# Minibinder mutations against a BON domain-containing protein

The target was a BON domain-containing protein from an Anaerolineae bacterium.

Target sequence: MERIKNDIRQAVLDQLAADERVNAENIEVIVNDGTVTLRGTAPSYRSKWAAAEAARRVWGVYSVENQIDVRLPAPTDDERIATDIRDALMRDADLDSRHINVDVQGGQVTLRGTVSSGWAKSRAEDDARWTRGVVSVTNELVVVPSTSASDRQLAVQIEQALRRDAAVNAERIDVTVDDAHVTLSGIVRNWAERNAALEDALHVPGVVDVRDSLSISYAEAAGPTRALPSRGRRSL

Starting binder sequence: LSDYSPTTEEQRKLLREFSDLLIEKKYDEALKIFKKLIKKSRSKRLIRTLKELIFGGPEELNKEMRKFFEENVPDDILR

Co-folded model of the target and the binder:
């Protein structure tokens, strides 16, 4: 904990500079007790989102407060944005877009309607996020599950999915399910493990939503094993 | 409601139709489906899903739906 707060700030700055998705020259990085605050401007919502994602990958970061202001380089064409989002949704094999309504006002996107899974809801937001001209995304989609698995069945399937994922230490994660709403709690070693665990749960058919109550413990990641430069990826 | 059973396929189709009608601003038709779903089901999941779908609708429609909920659904679910 007495480590290197200035080194964290510099590592975040280096990560932002290296990430081609982050197209923002005037990003200020403030680090306080493992919380990174990002301020400045970005030309798109995807750049703003990518900046926070890049900061989260830095060792020693516990949370990111993304205060970047999105300033589009040109006036929005809301109809083009809506058309592009609808096309992306139609091409996404992970969701049925027939019941999704896309509303765009000044580049501010609202998604309304129904989807069949929490994963599909997440995919729809991602499809909107990566569309050019988007300033923000409000996801009001309601999950109407396609399956009737019980909460007990869902908990078992989630625990099995976590155990099958080599990126996840399932023994440190607790799964609670209430009316198909999942809470993951416990300890993960970094943001990559956190994201992997949340996605594993969200992919389980019948899951409506996943609430993140996980804590990152960098002490566990830097433990006594000669933890070596992991290539990070999973072999398939 | 003491019935925590999952929704049926018919109920899910009606939920999607209800949502589509709200988006299309066909509120009279939406209300008919809403009342059908509430009267024919005691499923807690169905009631929670319906509450999520009516969020953001017109104030008058929300009042009528809330009144119908209060007449047919225990208060602990509405909170």
């Amino acid at each position: 904990m007495e480590r290197i707060k200035n080194d964290i700030r510099q590592a975040v700055l280096d990560q932002l500079a290296a990430d081609e998705r982050v197209n923002a020259e005037n990003i200020e990085v403030i680090v306080n007790d493992g919380t990174v605050t990002l301020r400045g401007t970005a030309p798109s919502y995807r750049s703003k989102w990518a900046a926070a994602e890049a900061a989260r990958r830095v060792w020693g970061v516990y949370s990111v407060e993304n205060q970047i202001d999105v300033r589009l380089p040109a006036p929005t064409d809301d109809e083009r944005i809506a058309t592009d989002i609808r096309d992306a949704l139609m091409r996404d094999a992970d969701l049925d877009s027939r019941h999704i309504n896309v509303d765009v006002q000044g580049g501010q996107v609202t998604l309304r309607g129904t989807v069949s899974s929490g994963w599909a809801k997440s995919r729809a937001e991602d499809d909107a996020r990566w569309t050019r001209g988007v300033v923000s995304v409000t996801n009001e989609l309601v999950v109407v599950p396609s399956t009737s698995a019980s909460d007990r069945q869902l908990a078992v399937q989630i625990e099995q999915a976590l155990r099958r994922d080599a990126a996840v230490n399932a023994e440190r994660i607790d799964v609670t399910v209430d009316d198909a709403h999942v809470t993951l709690s416990g300890i993960v070693r970094n943001w990559a493990e956190r994201n992997a665990a949340l996605e594993d749960a969200l992919h389980v058919p019948g899951v409506v939503d996943v609430r993140d109550s996980l804590s990152i413990s960098y002490a566990e990641a830097a433990g006594p094993t000669r933890a070596l430069p992991s290539r990070g990826r999973r072999s398939l | 409601l003491s019935d925590y059973s999952p929704t049926t396929e018919e109920q899910r189709k009606l939920l999607r139709e209800f949502s589509d009608l709200l988006i299309e601003k066909k509120y009279d038709e939406a209300l008919k489906i809403f009342k059908k779903l509430i009267k024919k089901s005691r499923s807690k999941r169905l009631i929670r899903t319906l509450k999520e779908l009516i969020f953001g609708g017109p104030e008058e429609l929300n009042k009528e739906m809330r009144k119908f909920f209060e007449e047919n659904v225990p208060d602990d679910i509405l909170r």

All structures and effects on binding were computed rather than measured, each outcome reflecting a prediction model's assessment of the interface.

Trial 1. Pro6→His + Leu15→Met + Arg48→His + Leu53→Arg changed binder residues that rested against target Ser148, Val144, Asp179 and Val142, respectively. Predicted affinity was far lower than for the starting design, which remained the parent (the best design so far). The variant could not be placed reliably. A charge beside hydrophobic Val142, or loss of the Arg48 salt bridge to Asp179, may have contributed.

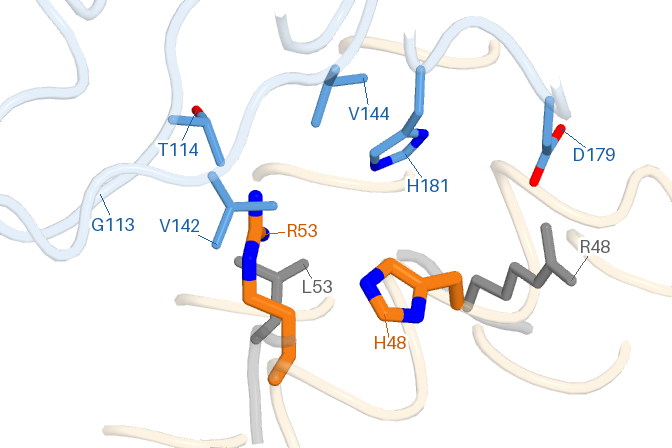
Arg48→His and Leu53→Arg overlaid on the parent's pose near target Val142 and Asp179, with old side chains gray, new ones orange and target residues blue. In every panel, a dashed line is a polar contact in that particular model; the text follows the consensus of the predictions, so the two can differ.

Trial 2. Pro6→Asn + Leu15→Glu + Arg16→Met + Arg45→Gln replaced residues touching target Ser148, Val144 and His99, along with an arginine salt-bridged to target Asp151 and Asp179. The set was predicted to destabilize the complex severely. No dependable binding geometry emerged, though a carboxylate would be expected to suit the nonpolar Val144 poorly.

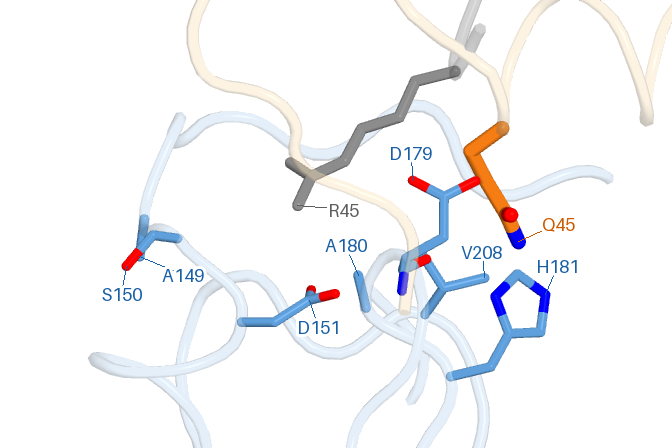
Arg45→Gln overlaid on the parent's pose near target Asp151 and Asp179.

Trial 3. Arg12→Tyr + Leu15→Trp + Ser19→Glu + Ile23→Thr altered binder helix 1. Arg12 and Leu15 had lain against target Val144, with Arg12 also hydrogen-bonding to the target Pro145 backbone. Ser19 had grazed target Gly113 and Thr114, and Ile23 had met target Asn101 and Arg112. The variant greatly underperformed in silico. Its placement was uncertain, so crowding by the larger side chains was only one possible cause.

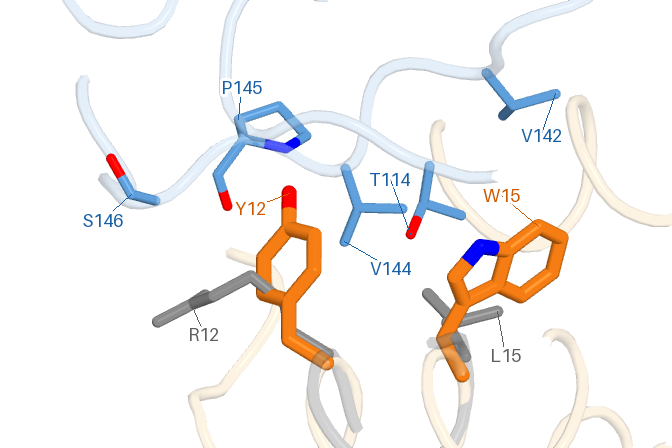
Arg12→Tyr and Leu15→Trp overlaid on the parent's pose near target Val144 and Pro145.

Trial 4. Arg48→Lys exchanged a helix 3 residue that both leaned on target Asp179 and formed a salt bridge with it. Predicted affinity was essentially unchanged, and the parent was retained. Lysine preserved the salt bridge, although neither it nor binder Arg45 now packed against Asp179. Positive charge seemed to matter more here than exact shape.

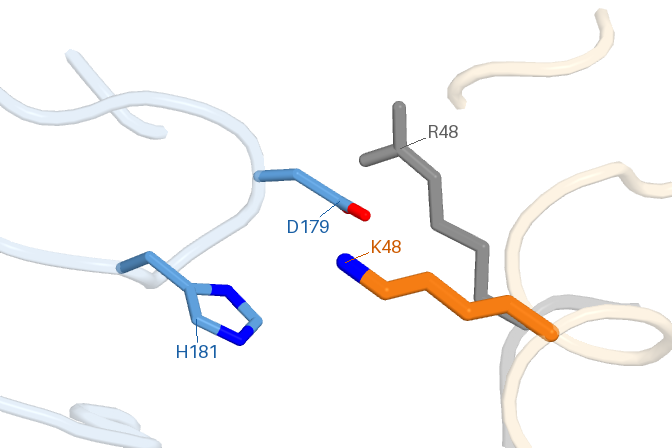
Arg48→Lys with target Asp179 and His181.

Trial 5. Ile23→Tyr put an aromatic ring on helix 1 where isoleucine had contacted the target strand residues Asn101 and Arg112. The mutation was predicted to diminish binding and was dropped. Tyrosine kept only the Asn101 contact, and binder Asp20 stopped packing against target His99, suggesting that the ring fitted less well than a compact, branched side chain.

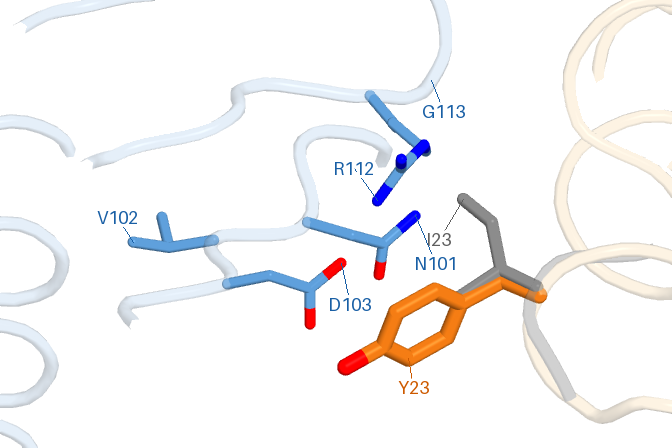
Ile23→Tyr with target Asn101 and Arg112.

Trial 6. Ser19→Asn + Asp20→Asn + Arg45→Ile + Arg48→Glu spanned helices 1 and 3. Ser19 had brushed target Gly113 and Thr114, Asp20 had hydrogen-bonded to target His99, and both arginines had paired with target Asp179. Predicted affinity fell far below the parent's. There was no trustworthy pose to inspect, but removing two positive charges and adding a negative one plausibly clashed with the target's acidic patch.

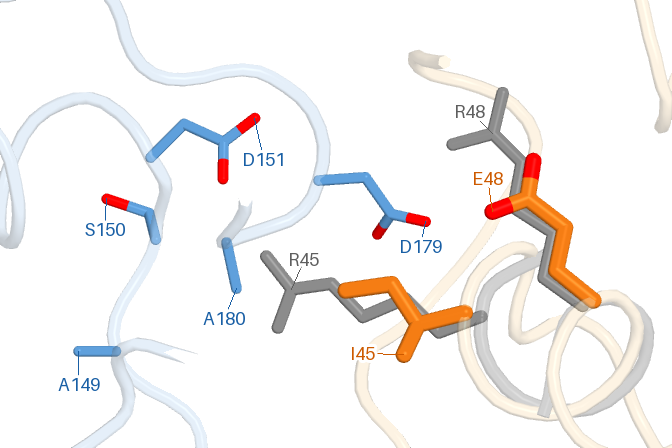
Arg45→Ile and Arg48→Glu overlaid on the parent's pose near target Asp151 and Asp179.

Trial 7. Gly56→Ser added a side chain at a binder loop position with no consistent target contact. It was predicted to boost binding, and the variant became the parent. Serine itself only skimmed target Glu140 and Val142. However, the binder's Gly57 backbone gained a hydrogen bond to Glu140 and its Leu61 settled against target Arg112, while Arg48 lost its packing with target Asp179. Being less flexible than glycine, serine may have held the loop in a shape suited to the new contacts.

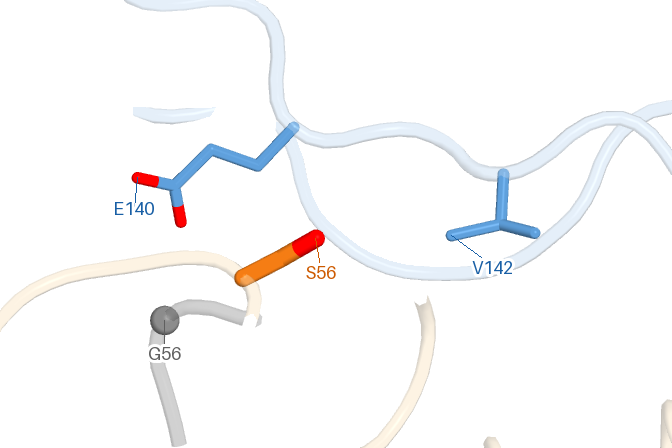
Gly56→Ser near target Glu140 and Val142, with the old binder overlaid on the new pose.

Trial 8. Arg16→Trp + Asp20→Ser changed helix 1, where Arg16 now only grazed target His99, Thr114 and Val144, and Asp20 packed and hydrogen-bonded with His99. The pair was predicted to destabilize the complex strongly. Tryptophan spread over target His99, Thr114, Val115, Ser116 and Val144, and serine kept the hydrogen bond. Yet the binder shifted and lost its Gly57 and Leu61 contacts, which probably outweighed the local gains.

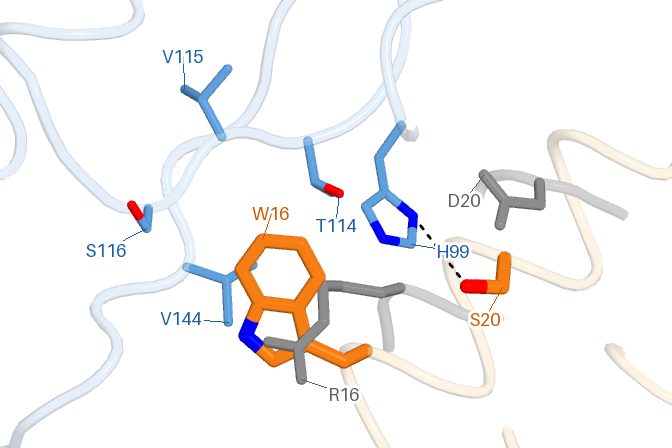
Arg16→Trp and Asp20→Ser with target His99, Thr114 and Val144.

Trial 9. Ser2→Ala + Ser19→Ile replaced a loop serine hydrogen-bonded to target Asp178 and a helical serine lightly touching target Gly113 and Thr114. In silico, the variant underperformed the parent by a wide margin. Alanine made no lasting contact, while isoleucine pressed against target Gly113, Thr114 and Val142. The binder moved, losing contacts that included the Gly57 hydrogen bond. Either bulk at position 19 or the missing Ser2 bond could have been responsible.

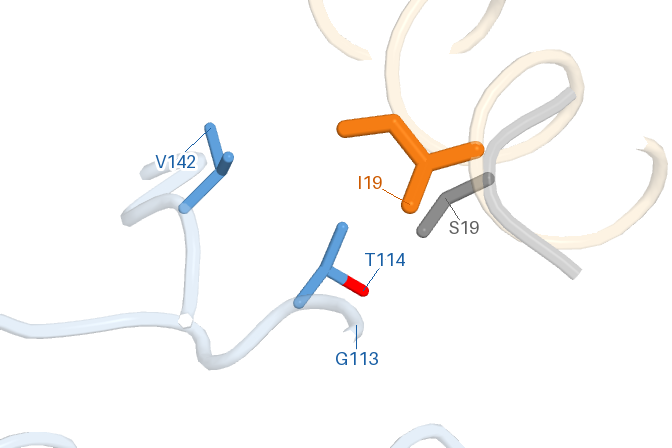
Ser19→Ile with target Gly113, Thr114 and Val142.

Trial 10. Thr7→Met + Lys44→Arg changed a loop residue and a helix 3 residue, neither in steady contact with the target. Predicted affinity was higher, and both mutations were carried forward. Arg44 formed a salt bridge with target Asp178, while Met7 just reached target Pro145. Binder Arg12 and Arg48 gained packing with target Ser146 and His181, respectively, and Asp20 lost its packing with target His99. Arginine's longer reach was a plausible explanation, but the mutations were not tested separately.

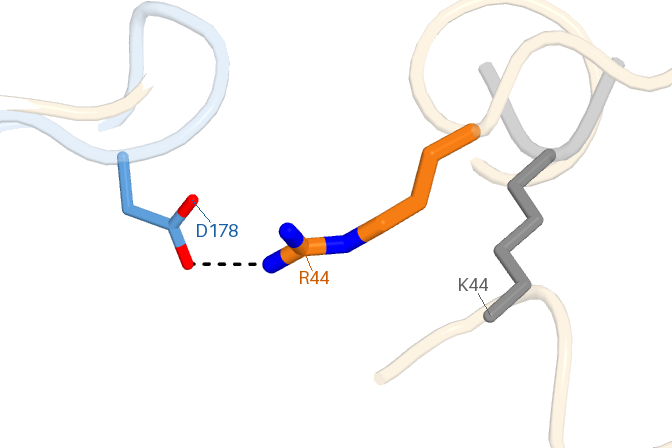
Lys44→Arg with target Asp178.

Trial 11. Ser43→Asn + Arg45→Ser + Glu52→Lys + Leu53→Ile altered helix 3 and the preceding loop. Ser43 had no regular target partner, Arg45 had salt-bridged to target Asp179, and the other two had rested on target Val142. The combination was predicted to stabilize the complex and became the parent. Ser45 hydrogen-bonded to Asp179, Lys52 and Ile53 both covered Val142, and Lys52 added a hydrogen bond to target His181, from which Arg48 withdrew. Asn43 stayed free, and Asp20 regained its packing with target His99. Lysine may have helped by combining a nonpolar stem with a hydrogen-bonding tip, though its share was not isolated.

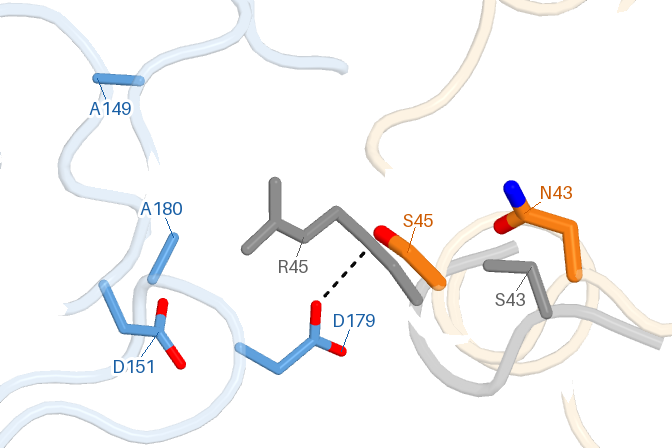
Arg45→Ser and Ser43→Asn with target Asp151 and Asp179.

Trial 12. Arg16→Lys + Ile23→Val + Arg44→Met + Gly57→Asp replaced the binder's partners for target His99, Asn101 and Arg112, Asp178, and Glu140, in that order. The set was predicted to diminish binding sharply. Lys16 touched target His99 and Val144, but Val23 no longer reached Arg112, positions 44 and 57 disengaged, and Leu61 also left Arg112. The accumulated losses likely explained the decline.

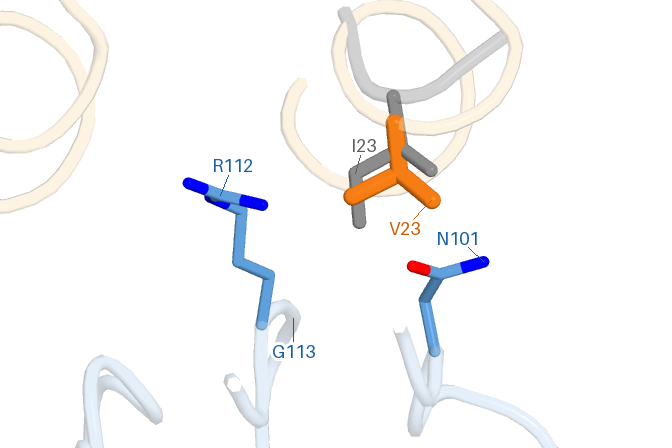
Ile23→Val with target Asn101 and Arg112.

Trial 13. Ser19→Tyr + Leu61→Ile changed the serine skimming target Gly113 and Thr114 and the loop leucine lying against target Arg112. Predicted affinity was much lower. Tyrosine contacted target Arg112, Gly113, Thr114 and Val142 and hydrogen-bonded to the target Glu140 backbone. Meanwhile, Ile61 lost contact, and binder Lys52 left target Val142 and His181 and sat near the like charge of target Lys121. As in trial 9, a larger residue 19 appeared to gain contacts at the expense of others.

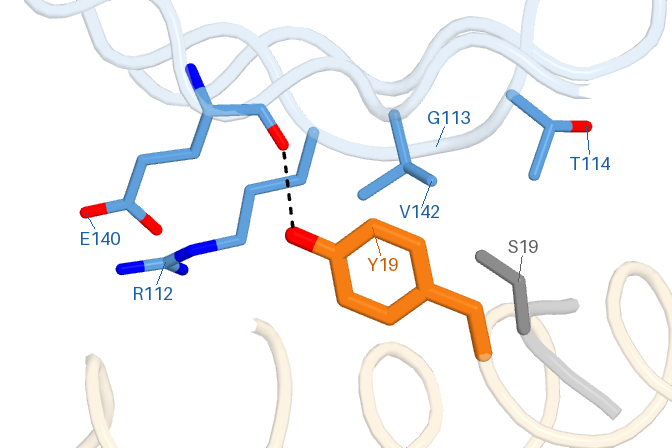
Ser19→Tyr with target Arg112, Thr114, Glu140 and Val142.

Trial 14. Ile23→Trp + Arg44→Tyr + Ile53→Val + Gly57→Leu affected packing with target Asn101, Arg112 and Val142, the salt bridge to target Asp178 and the hydrogen bond to target Glu140. This variant heavily underperformed in silico. Trp23 and Val53 kept their partners, and Tyr44 leaned on target Asp179. The salt bridge, the hydrogen bond and the Leu61 contact all vanished, suggesting that added hydrophobic bulk could not replace them.

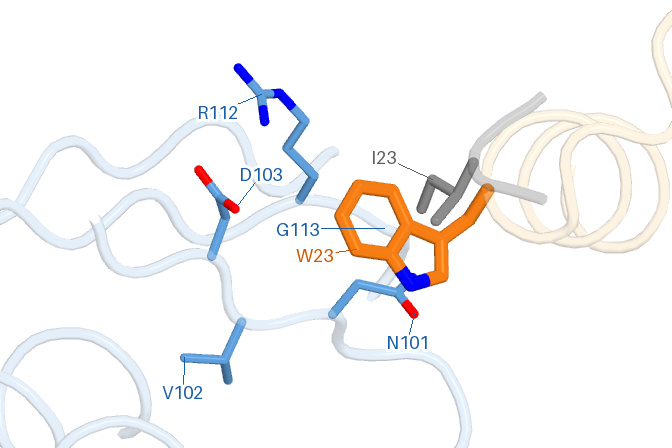
Ile23→Trp with target Asn101 and Arg112.

Trial 15. Arg44→Ile + Gly57→Ala replaced the arginine paired with target Asp178 and the glycine whose backbone bonded to target Glu140. Together they were predicted to destabilize the complex. Neither new residue engaged the target, and Leu61 left target Arg112, as it had with every Gly57 replacement. The loop may have needed glycine's backbone freedom, but positions 44 and 57 changed together in all these variants, so their effects could not be separated.

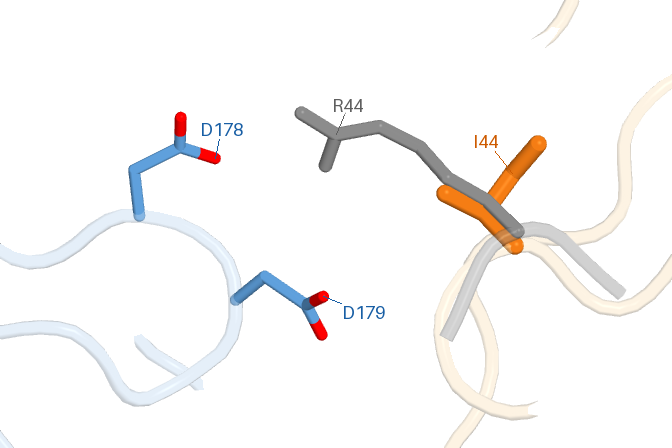
Arg44→Ile with target Asp178 and Asp179.

Trial 16. Met7→Asn changed a loop residue in glancing contact with target Pro145. Predicted affinity was lower, so methionine stayed. Asparagine made a similarly faint contact with target Ser148. These contacts did not explain the result, which nevertheless suggested that Met7 had contributed in trial 10.

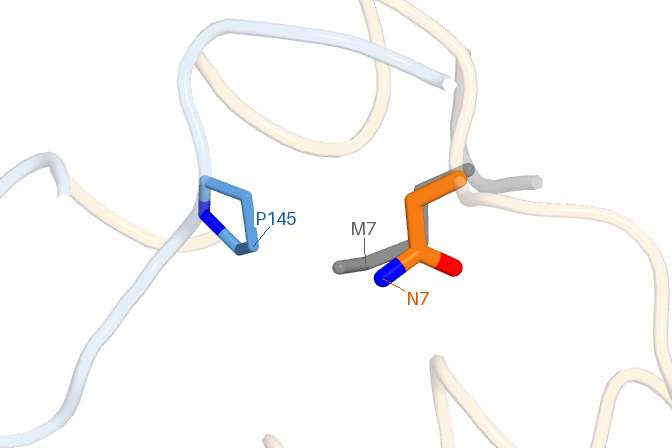
Met7→Asn with target Pro145.

The best design came from trial 11 and carried Thr7→Met + Ser43→Asn + Lys44→Arg + Arg45→Ser + Glu52→Lys + Leu53→Ile + Gly56→Ser. It far outperformed the starting design in silico, and its interface was predicted with confidence.

Final binder sequence: LSDYSPMTEEQRKLLREFSDLLIEKKYDEALKIFKKLIKKSRNRSLIRTLKKIIFSGPEELNKEMRKFFEENVPDDILR

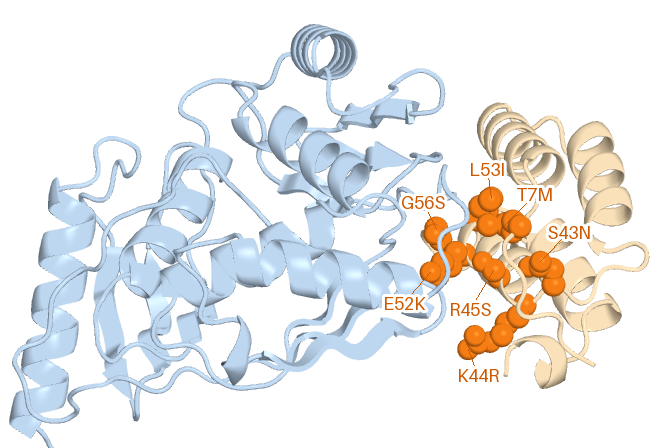
The whole final complex, with the target pale blue, the binder pale orange and side chains that differ from the start as orange spheres.

On binder helix 1, the predictions favored Arg12 and aliphatic Leu15 against target Val144, Arg16 and hydrogen-bonding Asp20 at target His99, and branched Ile23 across target Asn101 and Arg112. On helix 3, they favored positive charges at positions 44 and 48 for target Asp178 and Asp179, with arginine at 44 and either arginine or lysine at 48. These were accompanied by a hydrogen-bond donor at 45, nonpolar surface from Lys52 and Ile53 over target Val142, and the Lys52 tip at target His181. In the binder's loops, they favored Met7, together with Ser56, Gly57 and Leu61 beside target Glu140 and Arg112.

The predictions disfavored tyrosine at 23 and asparagine at 7, each tested alone. Evidence from combined mutations also argued against enlarging Ser19, putting charge at 15 or 53, placing an acid at 48, or replacing Arg44 and Gly57. Extra contacts from bulky residues did not raise predicted affinity when existing contacts were lost along the way.